The starting design is an 80-residue minibinder with two helices, set against the lipopolysaccharide export system protein LptA from Hydrogenophilales.

Target: MRLIVEWGLIALSFSLCAVGSAWAEKADRNRPVQIEADSVRMDDARKTATYDGHVILTQGTMSMRAARIDVSQDAQGMTSGVAVGKPVEFKQKMEGRDEFMEAEADRIEYDARTEVVKLIGAAHLKQGSDELRGASITYDMRSERYQALGSSDGSGKGRVHAVIRPHNQGAPAKP

Starting design: SPSEREVERIRREMERQNEYFDREEERIEREMRRAEERARRSGGGGEAVIALAIAFFMLQIERAISSLMLRARLRRALSQ

Computed backbone of the complex, before any changes:
């Protein structure tokens, strides 16, 4: 039984590990990136590109809507991207988890040199019933720390707001 | 052809870009697996997972655009 189950699971896991080890990372990574915008400008000499006007980006289960996207590459080959909108909206369904991730902000930045993700202006993260709101939210991939900051600029309450699932609700008795 | 050296330079740059993006994507994926494990153990803090998903998608967008720019440069160099 163990060999039959192990061979069946290995064969299924080889198919699912090929698909499963590729499902989140490879499936999205290998799917086409589709970009729609009102206009695009690319500058080969400066290694910059701008997509402007009602920008819609999709790749597999990921999507983003923005008013503009700017991408650049520095002399060392490191890239950065900036999305600006009213708001910028991000969505992704989490494969392997029955959850849907959403994010909004006036501006979303990723810079490969600093390895920092920034959501700036009315930032809102949502995963299932869990939420985090702030004037800005920053995640530093090197230190694995995030920071949410409030503001007194009148954007709603100006305070950081979090909604967190009760631990009992999301924690089946698993030893 | 009059720009074989330029074409070869562009092809090497494409290879370097691919290695760069592969490395950065693998890093984000490792960080995401760690963040998911922490969230599973503590029952909270999916914020890191969302931020890393955004980083991954932004990097994919950057990769696609950089690839388009290099392909356009290659196409122009081949047509000289």
């Amino acid at each position: 039984m163990r060999l039959i189950v192990e061979w069946g699971l290995i064969a299924l896991s080889f198919s699912l590990c090929a698909v499963g080890s590729a499902w989140a990372e490879k499936a999205d990574r290998n799917r086409p990136v589709q970009i729609e915008a009102d206009s695009v400008r690319m500058d080969d000499a400066r290694k910059t590109a701008t997509y402007d006007g009602h920008v819609i980006l999709t790749q597999g289960t990921m999507s983003m809507r923005a008013a503009r996207i700017d991408v650049s590459q520095d002399a060392q080959g490191m890239t950065s991207g900036v999305a600006v909108g009213k708001p910028v909206e991000f969505k992704q369904k989490m494969e392997g988890r029955d959850e849907f991730m959403e994010a909004e902000a006036d501006r979303i930045e990723y810079d490969a040199r600093t390895e920092v993700v920034k959501l700036i202006g009315a930032a809102h993260l949502k995963q299932g019933s869990d939420e985090l709101r702030g004037a800005s939210i920053t995640y530093d991939m090197r230190s694995e720390r995030y920071q949410a900051l409030g503001s007194s600029d009148g954007s709603g309450k100006g305070r950081v707001h979090a909604v967190i699932r009760p631990h009992n609700q999301g924690a089946p008795a698993k030893p | 052809s009059p720009s074989e050296r330029e074409v070869e330079r562009i092809r090497r740059e494409m290879e370097r870009q691919n290695e760069y993006f592969d490395r950065e994507e693998e890093r984000i994926e490792r960080e995401m697996r760690r963040a998911e494990e922490r969230a599973r153990r503590s029952g909270g803090g999916g914020e890191a997972v969302i931020a890393l998903a955004i980083a991954f998608f932004m990097l994919q967008i950057e990769r696609a655009i950089s690839s388009l720019m290099l392909r356009a440069r290659l196409r122009r160099a081949l047509s000289q």

The binder's second helix lies along the target's strands, meeting largely hydrophobic side chains such as Met62, Phe90, Tyr110 and Leu125. Its first helix adds some packing and forms salt bridges with target Arg29, Lys47, Glu115 and Glu144. Every structure and outcome here comes from computation, not measurement. Each round mutates the current lead, the best binder so far.

## Round 1: positions 29 and 62

Binder Glu29 forms a salt bridge with target Arg29, while binder Glu62 lies against target Val71 and hydrogen-bonds to Thr79 and the Gly81 backbone. What does E29L+E62F do?

By the model, the result is far less likely to bind, so the starting design stays. Leu29 rests on target Arg29 and Phe62 on target Val71 and Thr79, but the polar bonds are gone. Nearby contacts also disappear, suggesting that the ring crowds this site.

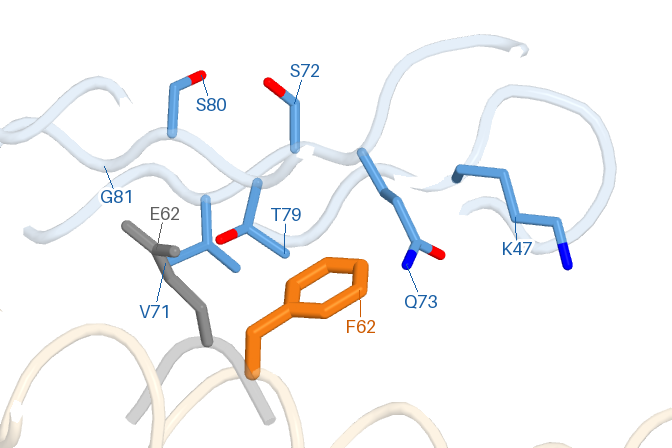
E62F, with the old side chain in gray, the new in orange, and target residues including Val71, Thr79 and Gly81 in blue. Throughout, dashed lines are the polar contacts of just the one model drawn; the discussion ignores those that don't recur across predictions.

## Round 2: positions 29 and 62 again

How does E29L+E62I fare, replacing the same glutamates at target Arg29 and Thr79?

This design is more likely to bind, by the model, and becomes the current lead. Ile62 touches target Val71, Thr79, Ser80 and Tyr110. Only position 62 differs from round 1, so isoleucine outperforms phenylalanine, probably through better fit. The gain over the start belongs to the pair.

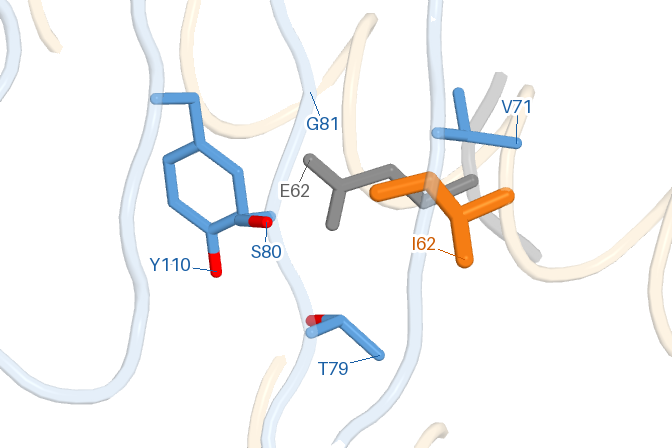
E62I beside target Val71, Thr79, Ser80 and Tyr110.

## Round 3: positions 48, 57 and 64

Binder Phe57 nestles among target Leu57, Met62, Met64 and Phe90; binder Ala48 and Ala64 touch target Tyr139 and Val33, respectively. What follows from A48W+F57V+A64I?

The model finds binding far less likely, and the mutations are dropped. The binder shifts, with Trp48 meeting target Leu132 and Tyr146 and Ile64 still on target Val33. Val57 reaches only target Met62 and Phe90. An underfilled pocket is plausible, though added bulk elsewhere may contribute.

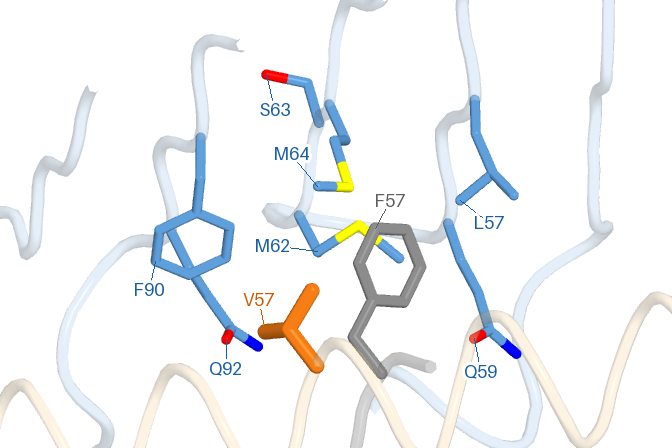
F57V among target Leu57, Met62, Met64 and Phe90.

## Round 4: positions 47, 52 and 69

Binder Glu47 touches target Leu125, Leu132 and Tyr146, Leu52 touches target Tyr139 and Met141, and Met69 touches target Met42 and Asp44. Does E47K+L52F+M69K suit these surfaces?

It is far less likely to bind in the model, and is discarded. Phe52 keeps the same partners, Lys47 loses target Leu125, and Lys69 hydrogen-bonds to the target's Thr48 backbone. The binder moves, perhaps to accommodate new charges or the larger ring.

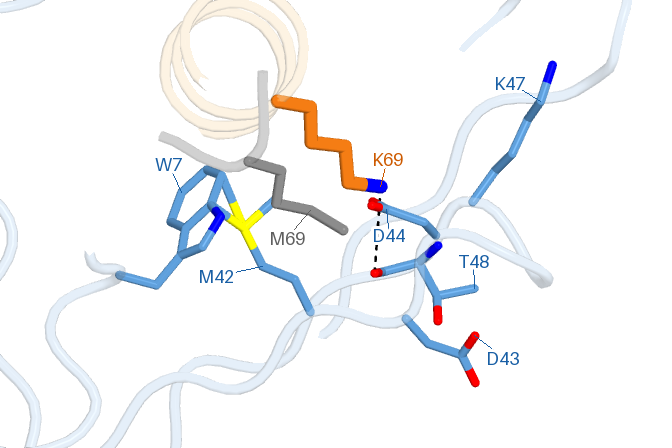
M69K near target Met42, Asp44 and Thr48.

## Round 5: positions 27 and 47

Binder Arg27 forms a salt bridge with target Glu115, and Glu47 lies against target Leu125, Leu132 and Tyr146. What happens with R27Q+E47D?

Binding becomes less likely, by the model, so the current lead stands. Asp47 keeps its neighbours and adds a hydrogen bond to target Tyr146, but Gln27 only grazes target Glu115. The lost charge pair may outweigh the new bond.

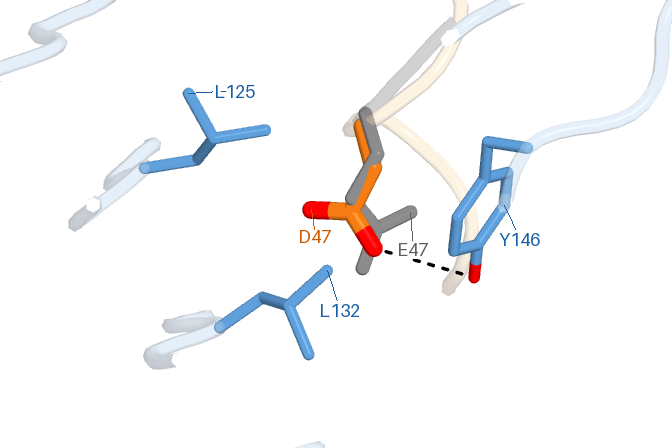
E47D beside target Leu125, Leu132 and Tyr146.

## Round 6: positions 31, 36 and 46

Binder Glu31 hydrogen-bonds to target Tyr139 but sits near the like-charged Glu144. Binder Glu36 and Gly46 scarcely reach target Ala22 and Gln127. What comes of E31V+E36R+G46F?

The model rates it more likely to bind, and all three mutations carry forward. Val31 meets target Glu144 without repulsion, Arg36 pairs with target Glu25, and Phe46 covers target Leu125, Lys126, Gln127, Asp130 and Glu131. Better charge matching, added packing or both could explain the gain.

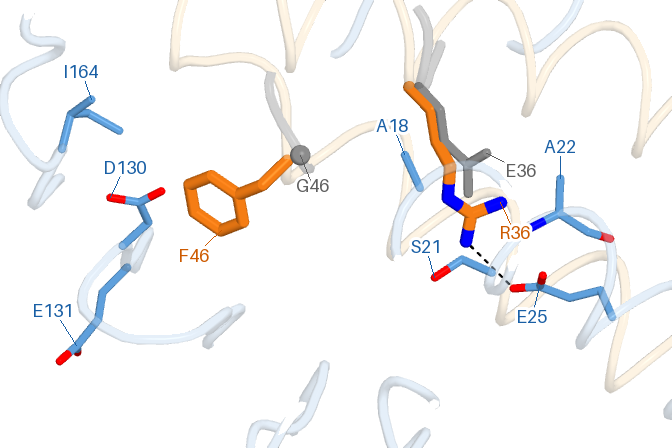
G46F and E36R with target Ser21, Glu25, Asp130 and Glu131.

## Round 7: positions 20 and 57

Binder Tyr20 hydrogen-bonds to target Thr79, while Phe57 occupies the pocket around target Met62 and Phe90. What does Y20Q+F57N change?

The variant is less likely to bind, by the model, and is set aside. Gln20 touches only target Gly77. Asn57 gains a hydrogen bond to target Gln92 but loses much of the ring's packing. Small amides probably cover these surfaces less well than rings.

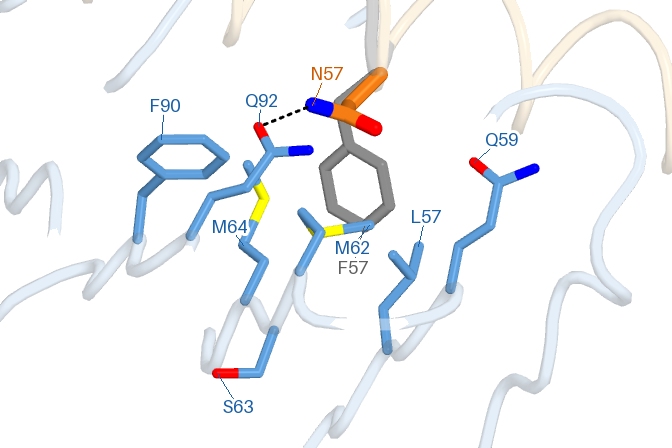
F57N among target Met62, Phe90 and Gln92.

## Round 8: positions 36, 47 and 75

Binder Arg36 pairs with target Glu25, Glu47 now hydrogen-bonds to target Tyr146, and binder Arg75 has no lasting partner. Where does R36E+E47A+R75I land?

It is about as likely to bind, by the model, and the current lead stays. Glu36 and Ile75 make no stable contact, while Ala47 still touches target Tyr146. The lost salt bridge seems dispensable, although a new backbone hydrogen bond from binder Gly44 to target Tyr146 may compensate.

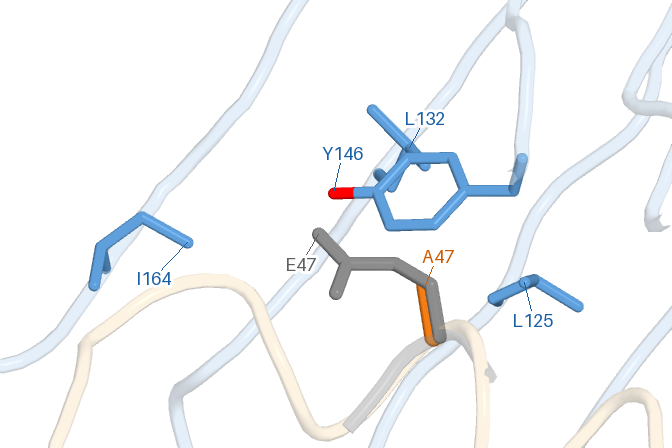
E47A near target Leu125, Leu132 and Tyr146.

## Round 9: positions 47, 50 and 51

Binder Glu47 and Ile50 share target Leu125, with Ile50 also on target Met101 and Lys126; binder Ala51 touches target Tyr139. How does E47A+I50V+A51L compare?

The modelled likelihood of binding hardly moves, and nothing is kept. Ala47 and Val50 let go of target Leu125, while Leu51 reaches it, along with target Leu119, Ile137 and Tyr146. Packing gained may balance packing lost.

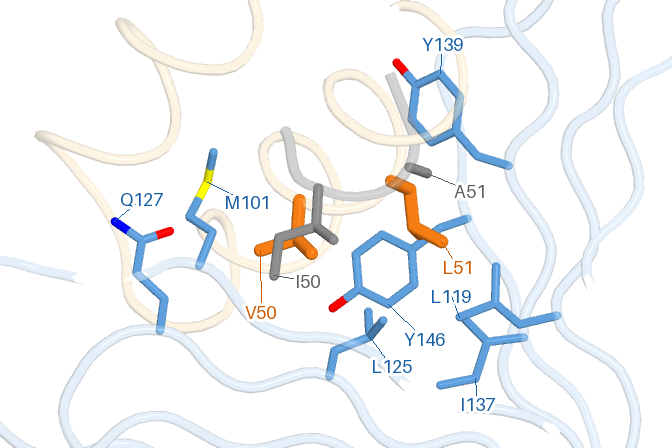
I50V and A51L among target Met101, Leu119, Leu125 and Tyr139.

## Round 10: positions 34, 54 and 58

Binder Arg34 pairs with target Glu144, Ile54 touches target Phe90, Val117 and Leu119, and Met58 reaches target Met64, Gly81, Val82 and Tyr110. What is the effect of R34F+I54L+M58Q?

By the model, this design is far less likely to bind, and it is dropped. The binder repositions, leaving Phe34 and Leu54 without lasting partners and Gln58 touching only target Tyr110. Altered shape and polarity probably disrupt the central packing, though the lost salt bridge could also matter.

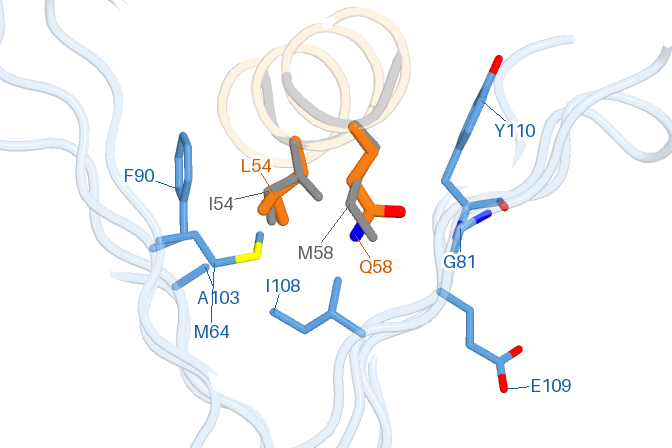
M58Q and I54L with target Met64, Phe90 and Tyr110.

## Round 11: positions 38 and 57

Binder Arg38 forms a salt bridge with target Glu144, and Phe57 contacts target Leu57, Met64 and their neighbours. What does the chemically conservative R38K+F57Y do?

Binding is far less likely according to the model, so the current lead remains. Lys38 loses the bridge. Tyr57 hydrogen-bonds to target Gln92 but leaves target Leu57 and Met64. The hydroxyl may displace the ring from its hydrophobic seat, although neither mutation is tested alone.

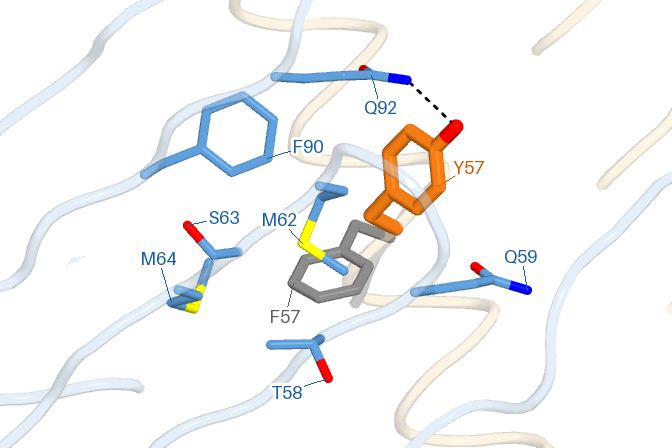
F57Y beside target Met62, Met64, Phe90 and Gln92.

## Round 12: positions 25, 42 and 52

Binder Glu25 pairs with target Arg29, Ser42 brushes target His167, and Leu52 rests on target Tyr139 and Met141. How does E25K+S42G+L52I turn out?

The model sees it as about equally likely to bind, and it is not adopted. Lys25 loses the salt bridge, while Gly42 and Ile52 keep their predecessors' contacts. That bridge may contribute little, or new packing on target Met141 may offset its loss.

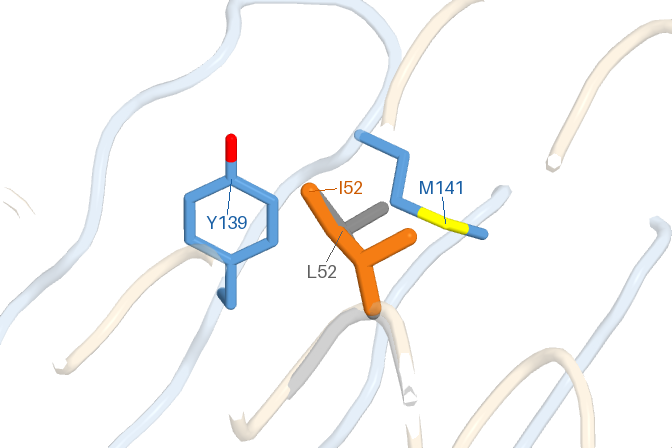
L52I against target Tyr139 and Met141.

## Round 13: positions 11 and 76

Binder Arg11 has no stable partner, and Arg76 only skims target Asp44. What about R11L+R76F?

The design is about as likely to bind as before, by the model, so the current lead holds. Neither new side chain settles on the target, which probably explains the indifference.

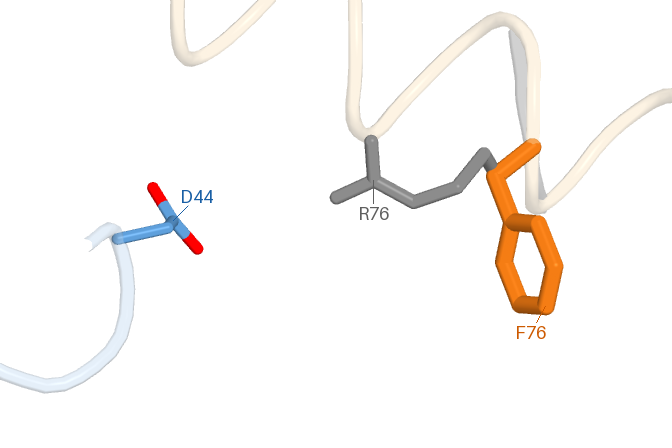
R76F near target Asp44.

## Round 14: positions 29, 31 and 56

Binder Leu29 now touches target Lys26, Val31 touches target Glu144, and Phe56 spans target Glu25, Arg29 and Met62. What results from L29E+V31P+F56M?

In the model, binding is roughly as likely, and the mutations are not retained. Glu29 has no lasting contact, Pro31 stays on target Glu144, and Met56 keeps only target Arg29. Proline usually strains a helix, and the contacts do not explain this tolerance.

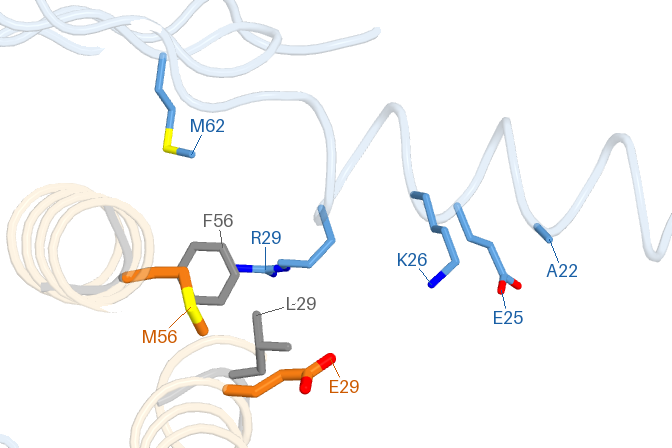
F56M and L29E near target Glu25, Lys26, Arg29 and Met62.

## Round 15: positions 50, 53 and 58

Binder Ile50 lies on target Met101, Leu125 and Lys126, Ala53 meets target Phe90, and Met58 extends to target Met64, Gly81, Val82 and Tyr110. How does I50F+A53V+M58I fare?

It is less likely to bind, by the model, and is rejected. Phe50 and Val53 broaden their contacts, but Ile58 retains only target Tyr110, and binder Phe46 loses target Lys126 and Gln127. Shorter reach at position 58 or competition between the rings may be responsible.

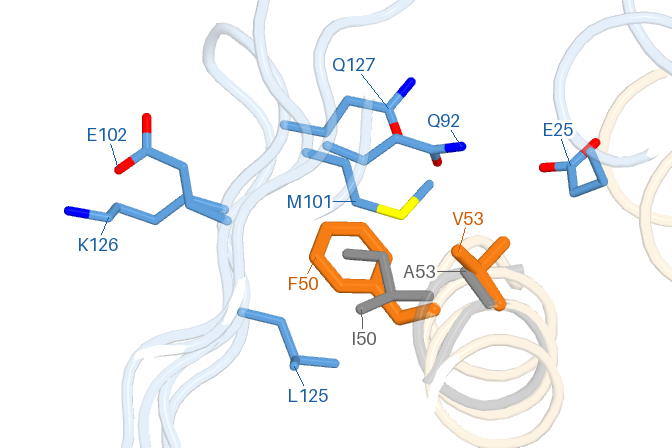
I50F and A53V with target Met101, Leu125, Lys126 and Gln127.

## What the predictions favor

The best design overall comes from round 6 and carries E29L+E31V+E36R+G46F+I at position 62, that last from E62I. By the model, it is far more likely to bind than the start, and its interface is predicted with confidence.

Final design: SPSEREVERIRREMERQNEYFDREEERILRVMRRARERARRSGGGFEAVIALAIAFFMLQIIRAISSLMLRARLRRALSQ

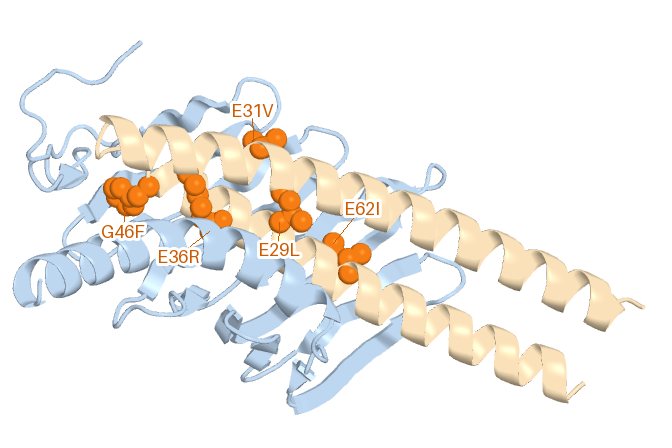
The final complex, with the target pale blue, the binder pale orange, and side chains that differ from the start as orange spheres.

The predictions favor a closely fitted hydrophobic face on the binder's second helix: Phe57 among target Leu57, Met62, Met64 and Phe90; a long, flexible Met58 reaching target Met64 and Val82; and branched Ile54 on target Phe90, Val117 and Leu119. Every variant altering these positions fares worse, though always alongside other mutations. At binder position 62, isoleucine is clearly preferred to phenylalanine.

Around this core, the favored design puts aromatic Phe46 near target Leu125 and an uncharged residue at position 31 near target Glu144, although neither benefit is isolated. Binder Arg27, Arg34 and Arg38 appear worth keeping opposite target Glu115 and Glu144. Binder positions 11, 25, 29, 36, 56, 75 and 76 look more forgiving.

The predictions argue against shorter or more polar side chains at binder positions 57 and 58, a ring at 62, and lysines at 47 and 69 combined with a ring at 52. In these models, a new hydrogen bond does not rescue a design that gives up its central packing.